Editing a minibinder against a GIY-YIG nuclease family protein

The target is a GIY-YIG nuclease family protein from Flavobacteriaceae, possibly a single domain of it. Its site is mostly helical, with a few loop and strand residues, and mixes hydrophobic side chains with charged and polar ones.

Target sequence: MTHQDLIEEFEKALASELLTYEQIKSITTCGIYVIYENEKVIYVGKTDRTGKVRLRELASDYRSHTLNRKLLRKLISEFLKIDFPPMNKETKSRLIAGKIMSEDNFTKLQKQVNDFIKSDLKFKFYSTEPEKIARLEHFTIAILNPEMND

The binder is a 93-residue minibinder that starts as: SSSERRKKFLKAAKEVAEEYGFLGAMVFLDKDKKTGLYDLDIQVNGIDENGNRKIVKMESKEDLEGLDEKEIEEAVEKAKKELEKAIEEYLKQ

The predicted pose of the binder on its target:
Amino acid sequence: MTHQDLIEEFEKALASELLTYEQIKSITTCGIYVIYENEKVIYVGKTDRTGKVRLRELASDYRSHTLNRKLLRKLISEFLKIDFPPMNKETKSRLIAGKIMSEDNFTKLQKQVNDFIKSDLKFKFYSTEPEKIARLEHFTIAILNPEMND
Amino acid sequence: SSSERRKKFLKAAKEVAEEYGFLGAMVFLDKDKKTGLYDLDIQVNGIDENGNRKIVKMESKEDLEGLDEKEIEEAVEKAKKELEKAIEEYLKQ
Repeated sequence: MTHQDLIEEFEKALASELLTYEQIKSITTCGIYVIYENEKVIYVGKTDRTGKVRLRELASDYRSHTLNRKLLRKLISEFLKIDFPPMNKETKSRLIAGKIMSEDNFTKLQKQVNDFIKSDLKFKFYSTEPEKIARLEHFTIAILNPEMND
Repeated sequence: SSSERRKKFLKAAKEVAEEYGFLGAMVFLDKDKKTGLYDLDIQVNGIDENGNRKIVKMESKEDLEGLDEKEIEEAVEKAKKELEKAIEEYLKQ
């Protein structure tokens, strides 16, 4: 894949239809996805499975998708004004066992993240050949530099 | 939308938090399907003089269904005053 091929694929990806969470059920192919908060790209990902399967995982919980756990970490950090390790099962256990956060508030914040993903985010999904997916995702991340990607 | 309304309450809660020297705020706003009322939970978080976390809560049931923009702003202003009262009661202890 040449740099011109990558640029063309990238432009096609960004020209894709902007979908709501409810519309992702129509995505039956593999590819890359670009996630928007309003008009700002906040995350770029890929999937070797169908898009609807992967994008449903976004709104399950912090364990199911990187964007979910980063959004949850951001909400907790903004509320408590604390700096802590990336969200995972161990980090959750430390927050609760250390009485830094109640389990009830954690559950409520998880639900709020899930609802935010379902209601506030929009999605572009670009179906492409499996052999192109990884490079196209990396190229798209490099150009767009989304806040929630590494 | 419910998310957009929650953000309005959150903006007001953050303003109160800053005014009273709290570090942050959060808002939960959920519709009770049985009653049609919204459960509003506003919390402000800070650290007391002993280094312990302090959280002040204001909880209410709100009739937000069908409200226009002006009525939502009035509900937000009411909630702001209730939160201020809750903080002032906390500080008297």

All structures and binding effects described here come from computation rather than measurement. Each mutant is made from the working design, the best so far, and compared with it.

Q: What does Phe28→His, on the binder's first strand, do?

A: It brings a large predicted loss. Phe28 rests against target Lys108 and Leu109, whereas the mutant cannot be placed reliably on the target, so its contacts are unknown. A smaller, more polar ring may be a poor partner for leucine and the hydrocarbon stem of lysine. Phe28 stays.

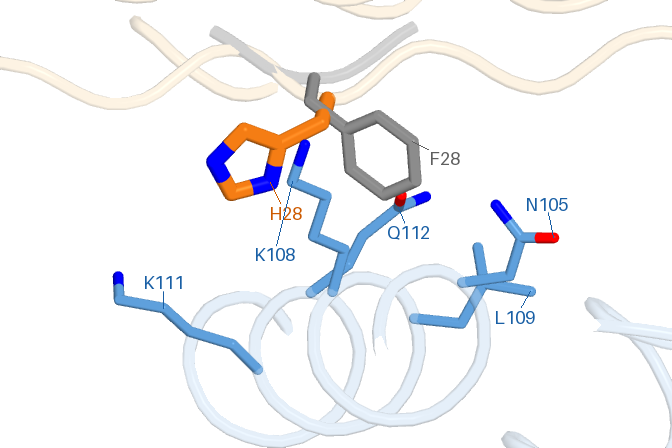
Phe28→His is shown with the old side chain in gray, the new one in orange, and target Asn105, Lys108, Leu109, Lys111 and Gln112 in blue. These views use one predicted model apiece and draw its polar contacts as dashes; the description keeps to bonds found in a majority of the models.

Q: How does Asn45→Ser, on the binder's second strand, fare?

A: This mutant is predicted to bind more tightly. Asn45 lies against target Phe79 and Leu80 and hydrogen-bonds to the Phe79 backbone. Serine gives up that bond but still touches both residues. Perhaps a smaller side chain fits more easily beside this hydrophobic pair, though the contacts alone do not explain the gain. Ser45 joins the working design.

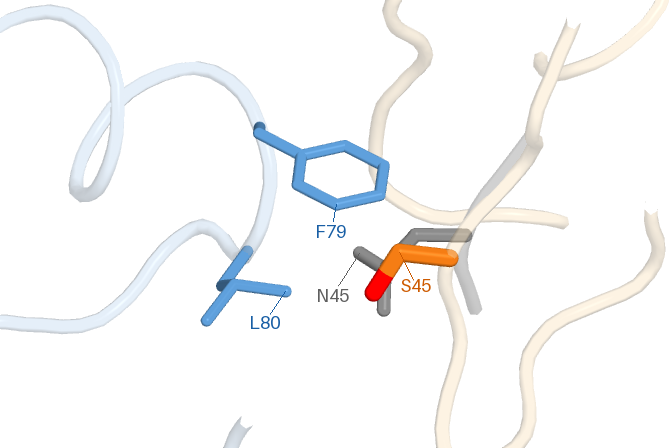
Asn45→Ser is shown beside target Phe79 and Leu80.

Q: What follows from Leu23→Gln, on the binder's first strand?

A: The edit is predicted to be deleterious. Both side chains lean on target Lys81, and glutamine adds no hydrogen bond. Leucine probably suits the nonpolar part of that lysine better than an amide does, and it is retained.

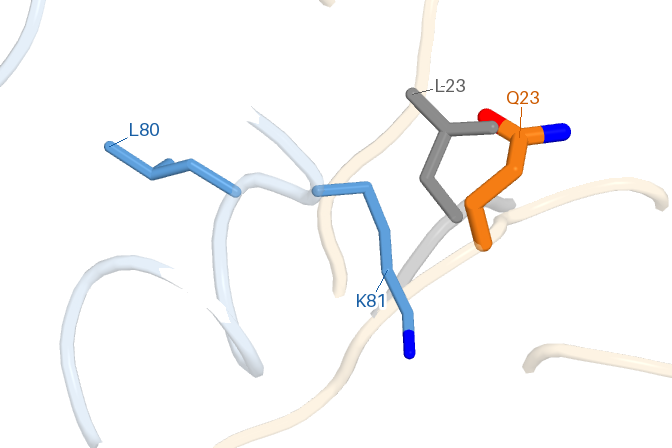
Leu23→Gln appears with target Leu80 and Lys81.

Q: What is the effect of Arg6→Tyr, in the binder's first helix?

A: By the model, this mutant is far less likely to bind. Like arginine, tyrosine touches and hydrogen-bonds to target Gln112, but the backbone of binder Val27 loses its own bond to that glutamine. The rigid ring may disturb how the first strand meets the target. Arg6 remains.

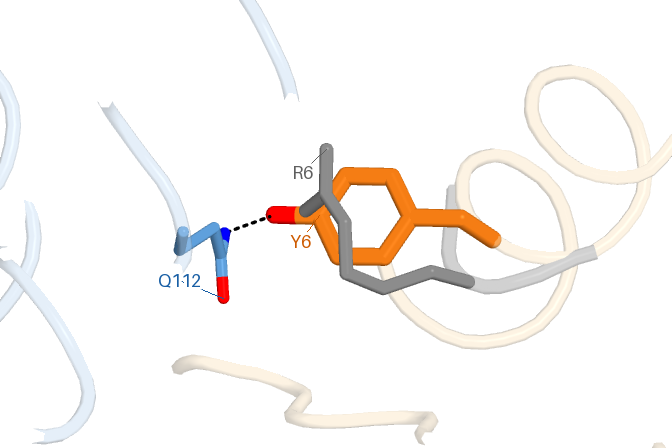
Arg6→Tyr is drawn next to target Gln112.

Q: What happens with Ser1→Asn, in the loop at the binder's amino terminus?

A: The edit is predicted to be about neutral. Neither residue keeps a lasting contact with the target, which fits the lack of effect. The working design keeps Ser1.

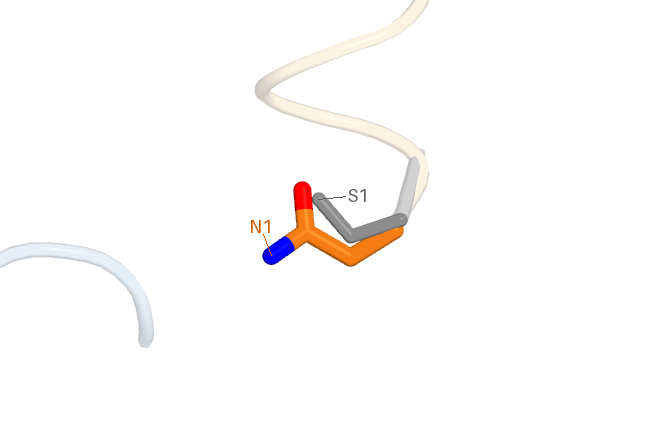
Ser1→Asn is shown with no target residue near enough to draw.

Q: How does Phe28→His, on the first strand, fare now that the binder carries Ser45?

A: The predicted loss is again large. Histidine touches target Lys108 but lacks phenylalanine's contact with Leu109. Elsewhere, binder Lys14 gains a salt bridge and Ala25 a backbone hydrogen bond, both with target Glu78, while binder Met26 meets target Asn105. These additions apparently cannot make up for the nonpolar ring, so Phe28 stays.

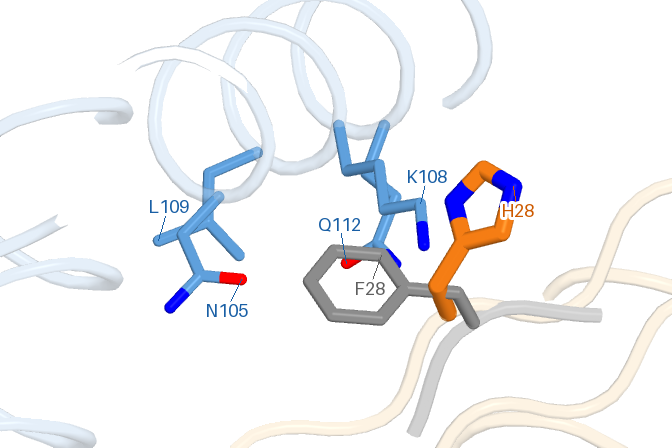
Phe28→His appears among target Asn105, Lys108, Leu109 and Gln112.

Q: What does Asp39→Glu, on the binder's second strand, do?

A: It gives a predicted gain. Aspartate has no stable target contact, but glutamate forms a salt bridge with target Lys108, probably because its extra methylene brings the charge within reach.

Other contacts shift too. Binder Lys7 pairs with target Glu37, binder Ala25 bonds backbone to backbone with target Glu78, and binder Met26 touches target Asn105. Meanwhile the binder loses Val27's backbone bond to target Gln112 and Phe28's contact with target Leu109. The benefit may therefore reflect a wider adjustment as well as the new bridge. Glu39 is carried forward with Ser45.

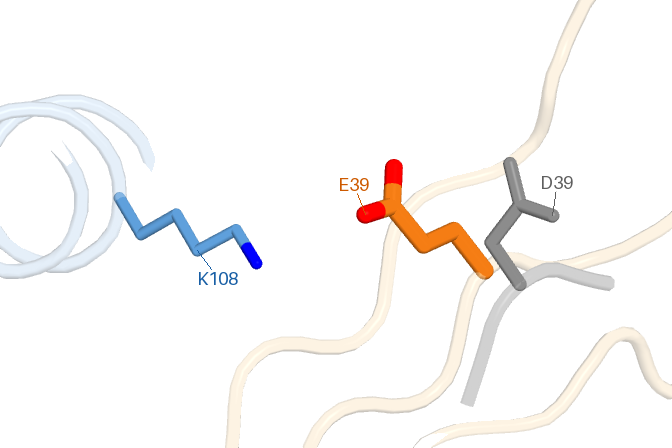
Asp39→Glu is shown with target Lys108.

Q: What follows from Glu39→Lys, at the same binder position?

A: This mutant is predicted to bind much more weakly. The salt bridge with target Lys108 gives way to two neighboring positive charges, which presumably repel. Binder Asp30 also stops resting on target Lys111, although binder Asp41 is no longer close to the like charge of target Asp104. Of the three residues tried here, the longer acid does best, and Glu39 remains.

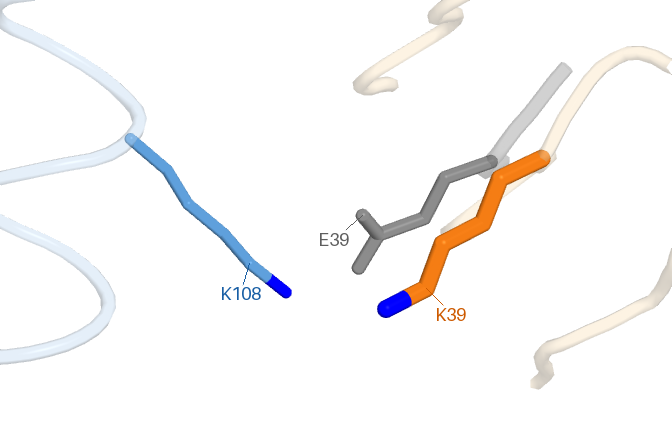
Glu39→Lys is drawn beside target Lys108.

Q: How does Leu10→Gly, in the binder's first helix, fare?

A: It is predicted to be strongly deleterious. Leucine only grazes target Glu78, and glycine makes no lasting contact, so little is lost directly. However, the contacts that binder Lys7, Ala25 and Met26 gained alongside Glu39 disappear, and the earlier ones of Val27 and Phe28 return. Glycine is flexible and has no side chain to pack, so it may loosen the helix that helps position the interface. Leu10 is kept.

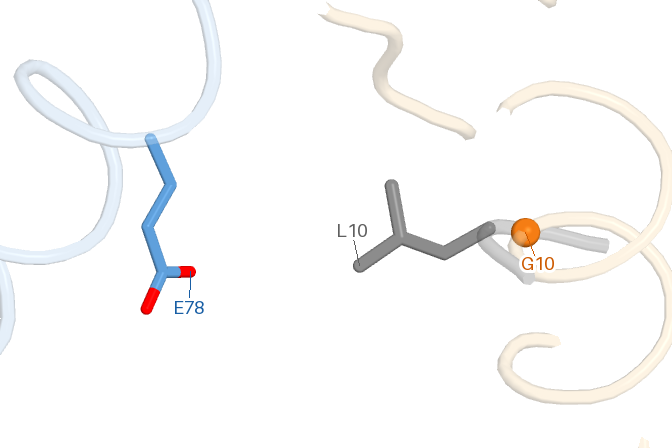
Leu10→Gly appears with target Glu78.

Q: What is the effect of Phe28→Leu, on the binder's first strand?

A: The result is a large predicted loss. In the working design, Phe28 spans target Lys108, Lys111 and Gln112, while leucine reaches only Lys108. Also gone are binder Leu29's backbone bond to Gln112, binder Asp30's packing against Lys111 and binder Glu39's salt bridge. Together with the histidine results, this suggests that the position needs both breadth and hydrophobicity. Phe28 stays.

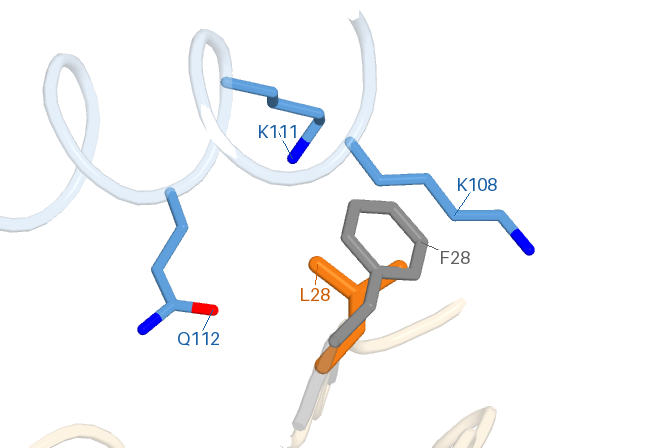
Phe28→Leu is shown with target Lys108, Lys111 and Gln112.

Q: What happens with Lys7→Met, in the binder's first helix?

A: Binding is less likely, by the model. Lysine forms a salt bridge with target Glu37, whereas uncharged methionine finds no regular partner. Binder Ala25 loses its backbone bond, Val27 regains its own, and Phe28 trades target Lys111 and Gln112 for Leu109. The charge pair may help hold the binder's orientation, and Lys7 is retained.

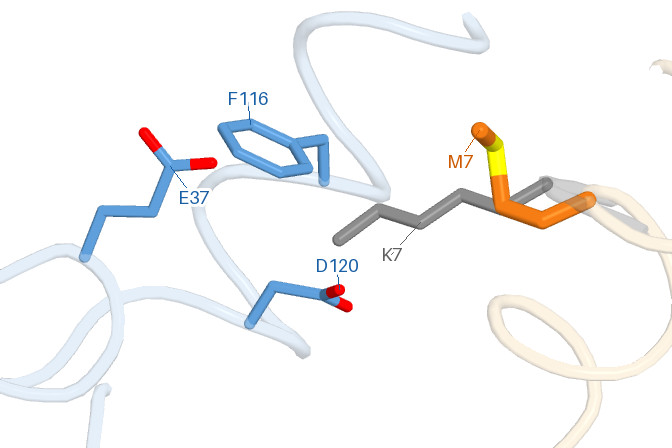
Lys7→Met is drawn with target Glu37, Phe116 and Asp120.

Q: What does Met26→Gln, on the binder's first strand, do?

A: Much weaker binding is predicted. Methionine nestles among target Phe79, Asn105 and Leu109. Glutamine keeps Phe79 and Leu109 and adds a hydrogen bond to target Gln112, but burying an amide between hydrophobic residues probably costs more than that bond repays. The binder's links to target Glu37 and Glu78 also go, and its Phe28 exchanges target Lys111 for Leu109. Met26 remains.

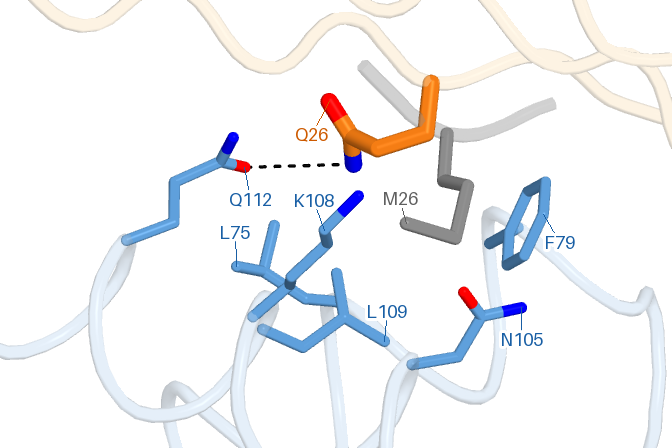
Met26→Gln appears among target Leu75, Phe79, Asn105, Lys108, Leu109 and Gln112.

Q: What follows from Glu4→Pro, early in the binder's first helix?

A: There is a predicted loss. Neither residue holds a target contact, so the effect is probably indirect, perhaps through proline's constraint on the backbone or removal of the charge. The binder loses links to target Glu37 and Glu78, along with Met26's contact with target Asn105. Its Val27 and Phe28 recover their earlier contacts, but its Lys57 approaches the like charge of target Lys108. Glu4 stays.

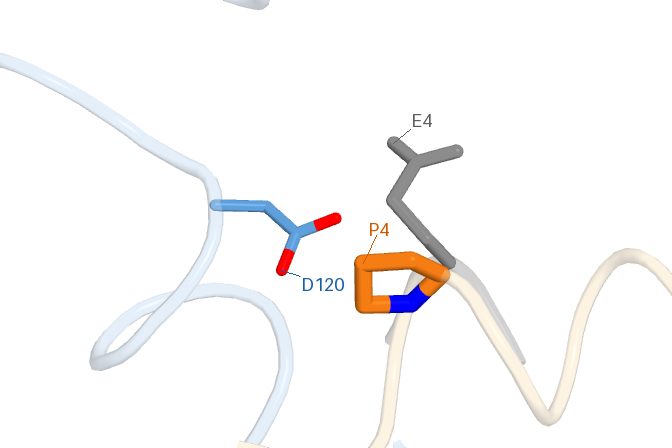
Glu4→Pro is shown with target Asp120.

Q: How does Glu4→Gln, at the same helical position, fare?

A: This edit is also predicted to be deleterious. Glutamine likewise makes no lasting target contact, yet binder Glu39 loses its bridge to target Lys108, and binder Asp41 is no longer near target Asp104. Both replacements remove a negative charge, which can stabilize the start of a helix, but the contacts do not establish the cause. The working design keeps Glu4.

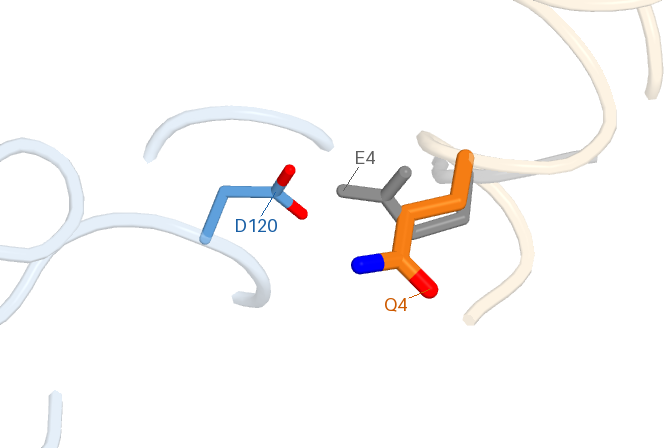
Glu4→Gln is drawn with target Asp120.

Q: What is the effect of Arg53→Ser, on the binder's third strand?

A: The mutant is far less likely to bind, by the model. Arginine lies along target Leu80 and hydrogen-bonds to its backbone. Serine seems too short to do either and merely brushes target Ile100. Binder Ser45 gains a bond to the target's Phe79 backbone, but binder Ala25 and Leu29 lose their backbone bonds, and Asp30 its packing against target Lys111. Arg53 is retained.

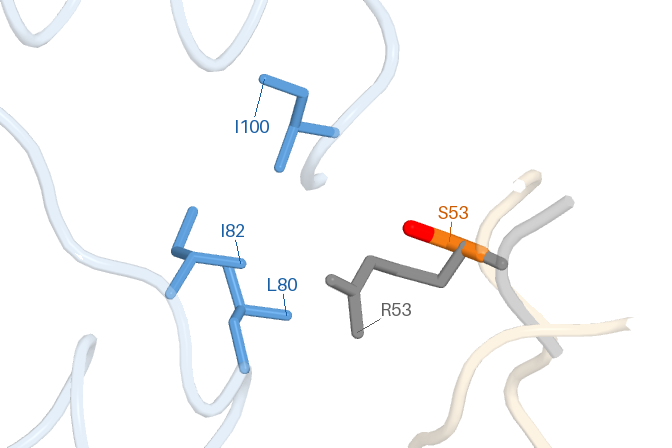
Arg53→Ser appears with target Leu80, Ile82 and Ile100.

The best design overall carries Asn45→Ser and Asp39→Glu. It is predicted to bind much more tightly than the starting design, and its interface is modelled with confidence.

Final sequence: SSSERRKKFLKAAKEVAEEYGFLGAMVFLDKDKKTGLYELDIQVSGIDENGNRKIVKMESKEDLEGLDEKEIEEAVEKAKKELEKAIEEYLKQ

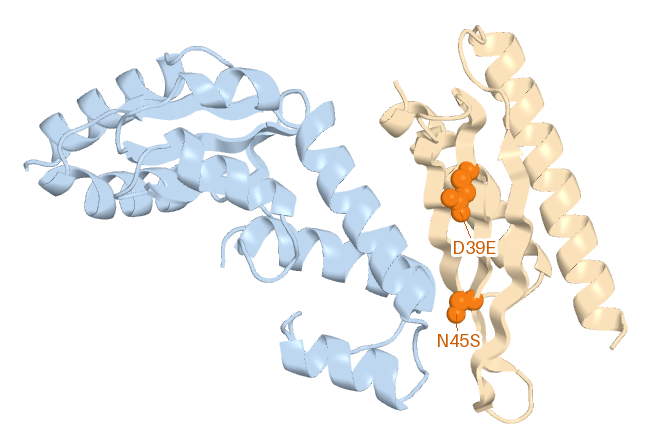
The whole final complex is shown with the target in pale blue, the binder in pale orange, and the changed side chains, Ser45 and Glu39, as orange spheres.

Against this target, the predictions favor strands that present nonpolar side chains: a broad aromatic ring at binder position 28 against target Lys108, Lys111 and Gln112, methionine at 26 between target Phe79 and Leu109, and leucine at 23 beside target Lys81. Around these, they favor a long acid at binder position 39 for target Lys108, a positive charge at 7 for target Glu37, a small serine at 45 near target Phe79, and arginines at 6 and 53 for target Gln112 and Leu80, respectively.

They argue against polar replacements at binder positions 23, 26 and 28, shorter side chains at 28 and 53, tyrosine at 6 and a positive charge at 39. They also favor keeping the binder's Glu4 and Leu10, which seem to support the interface while making little or no contact with the target.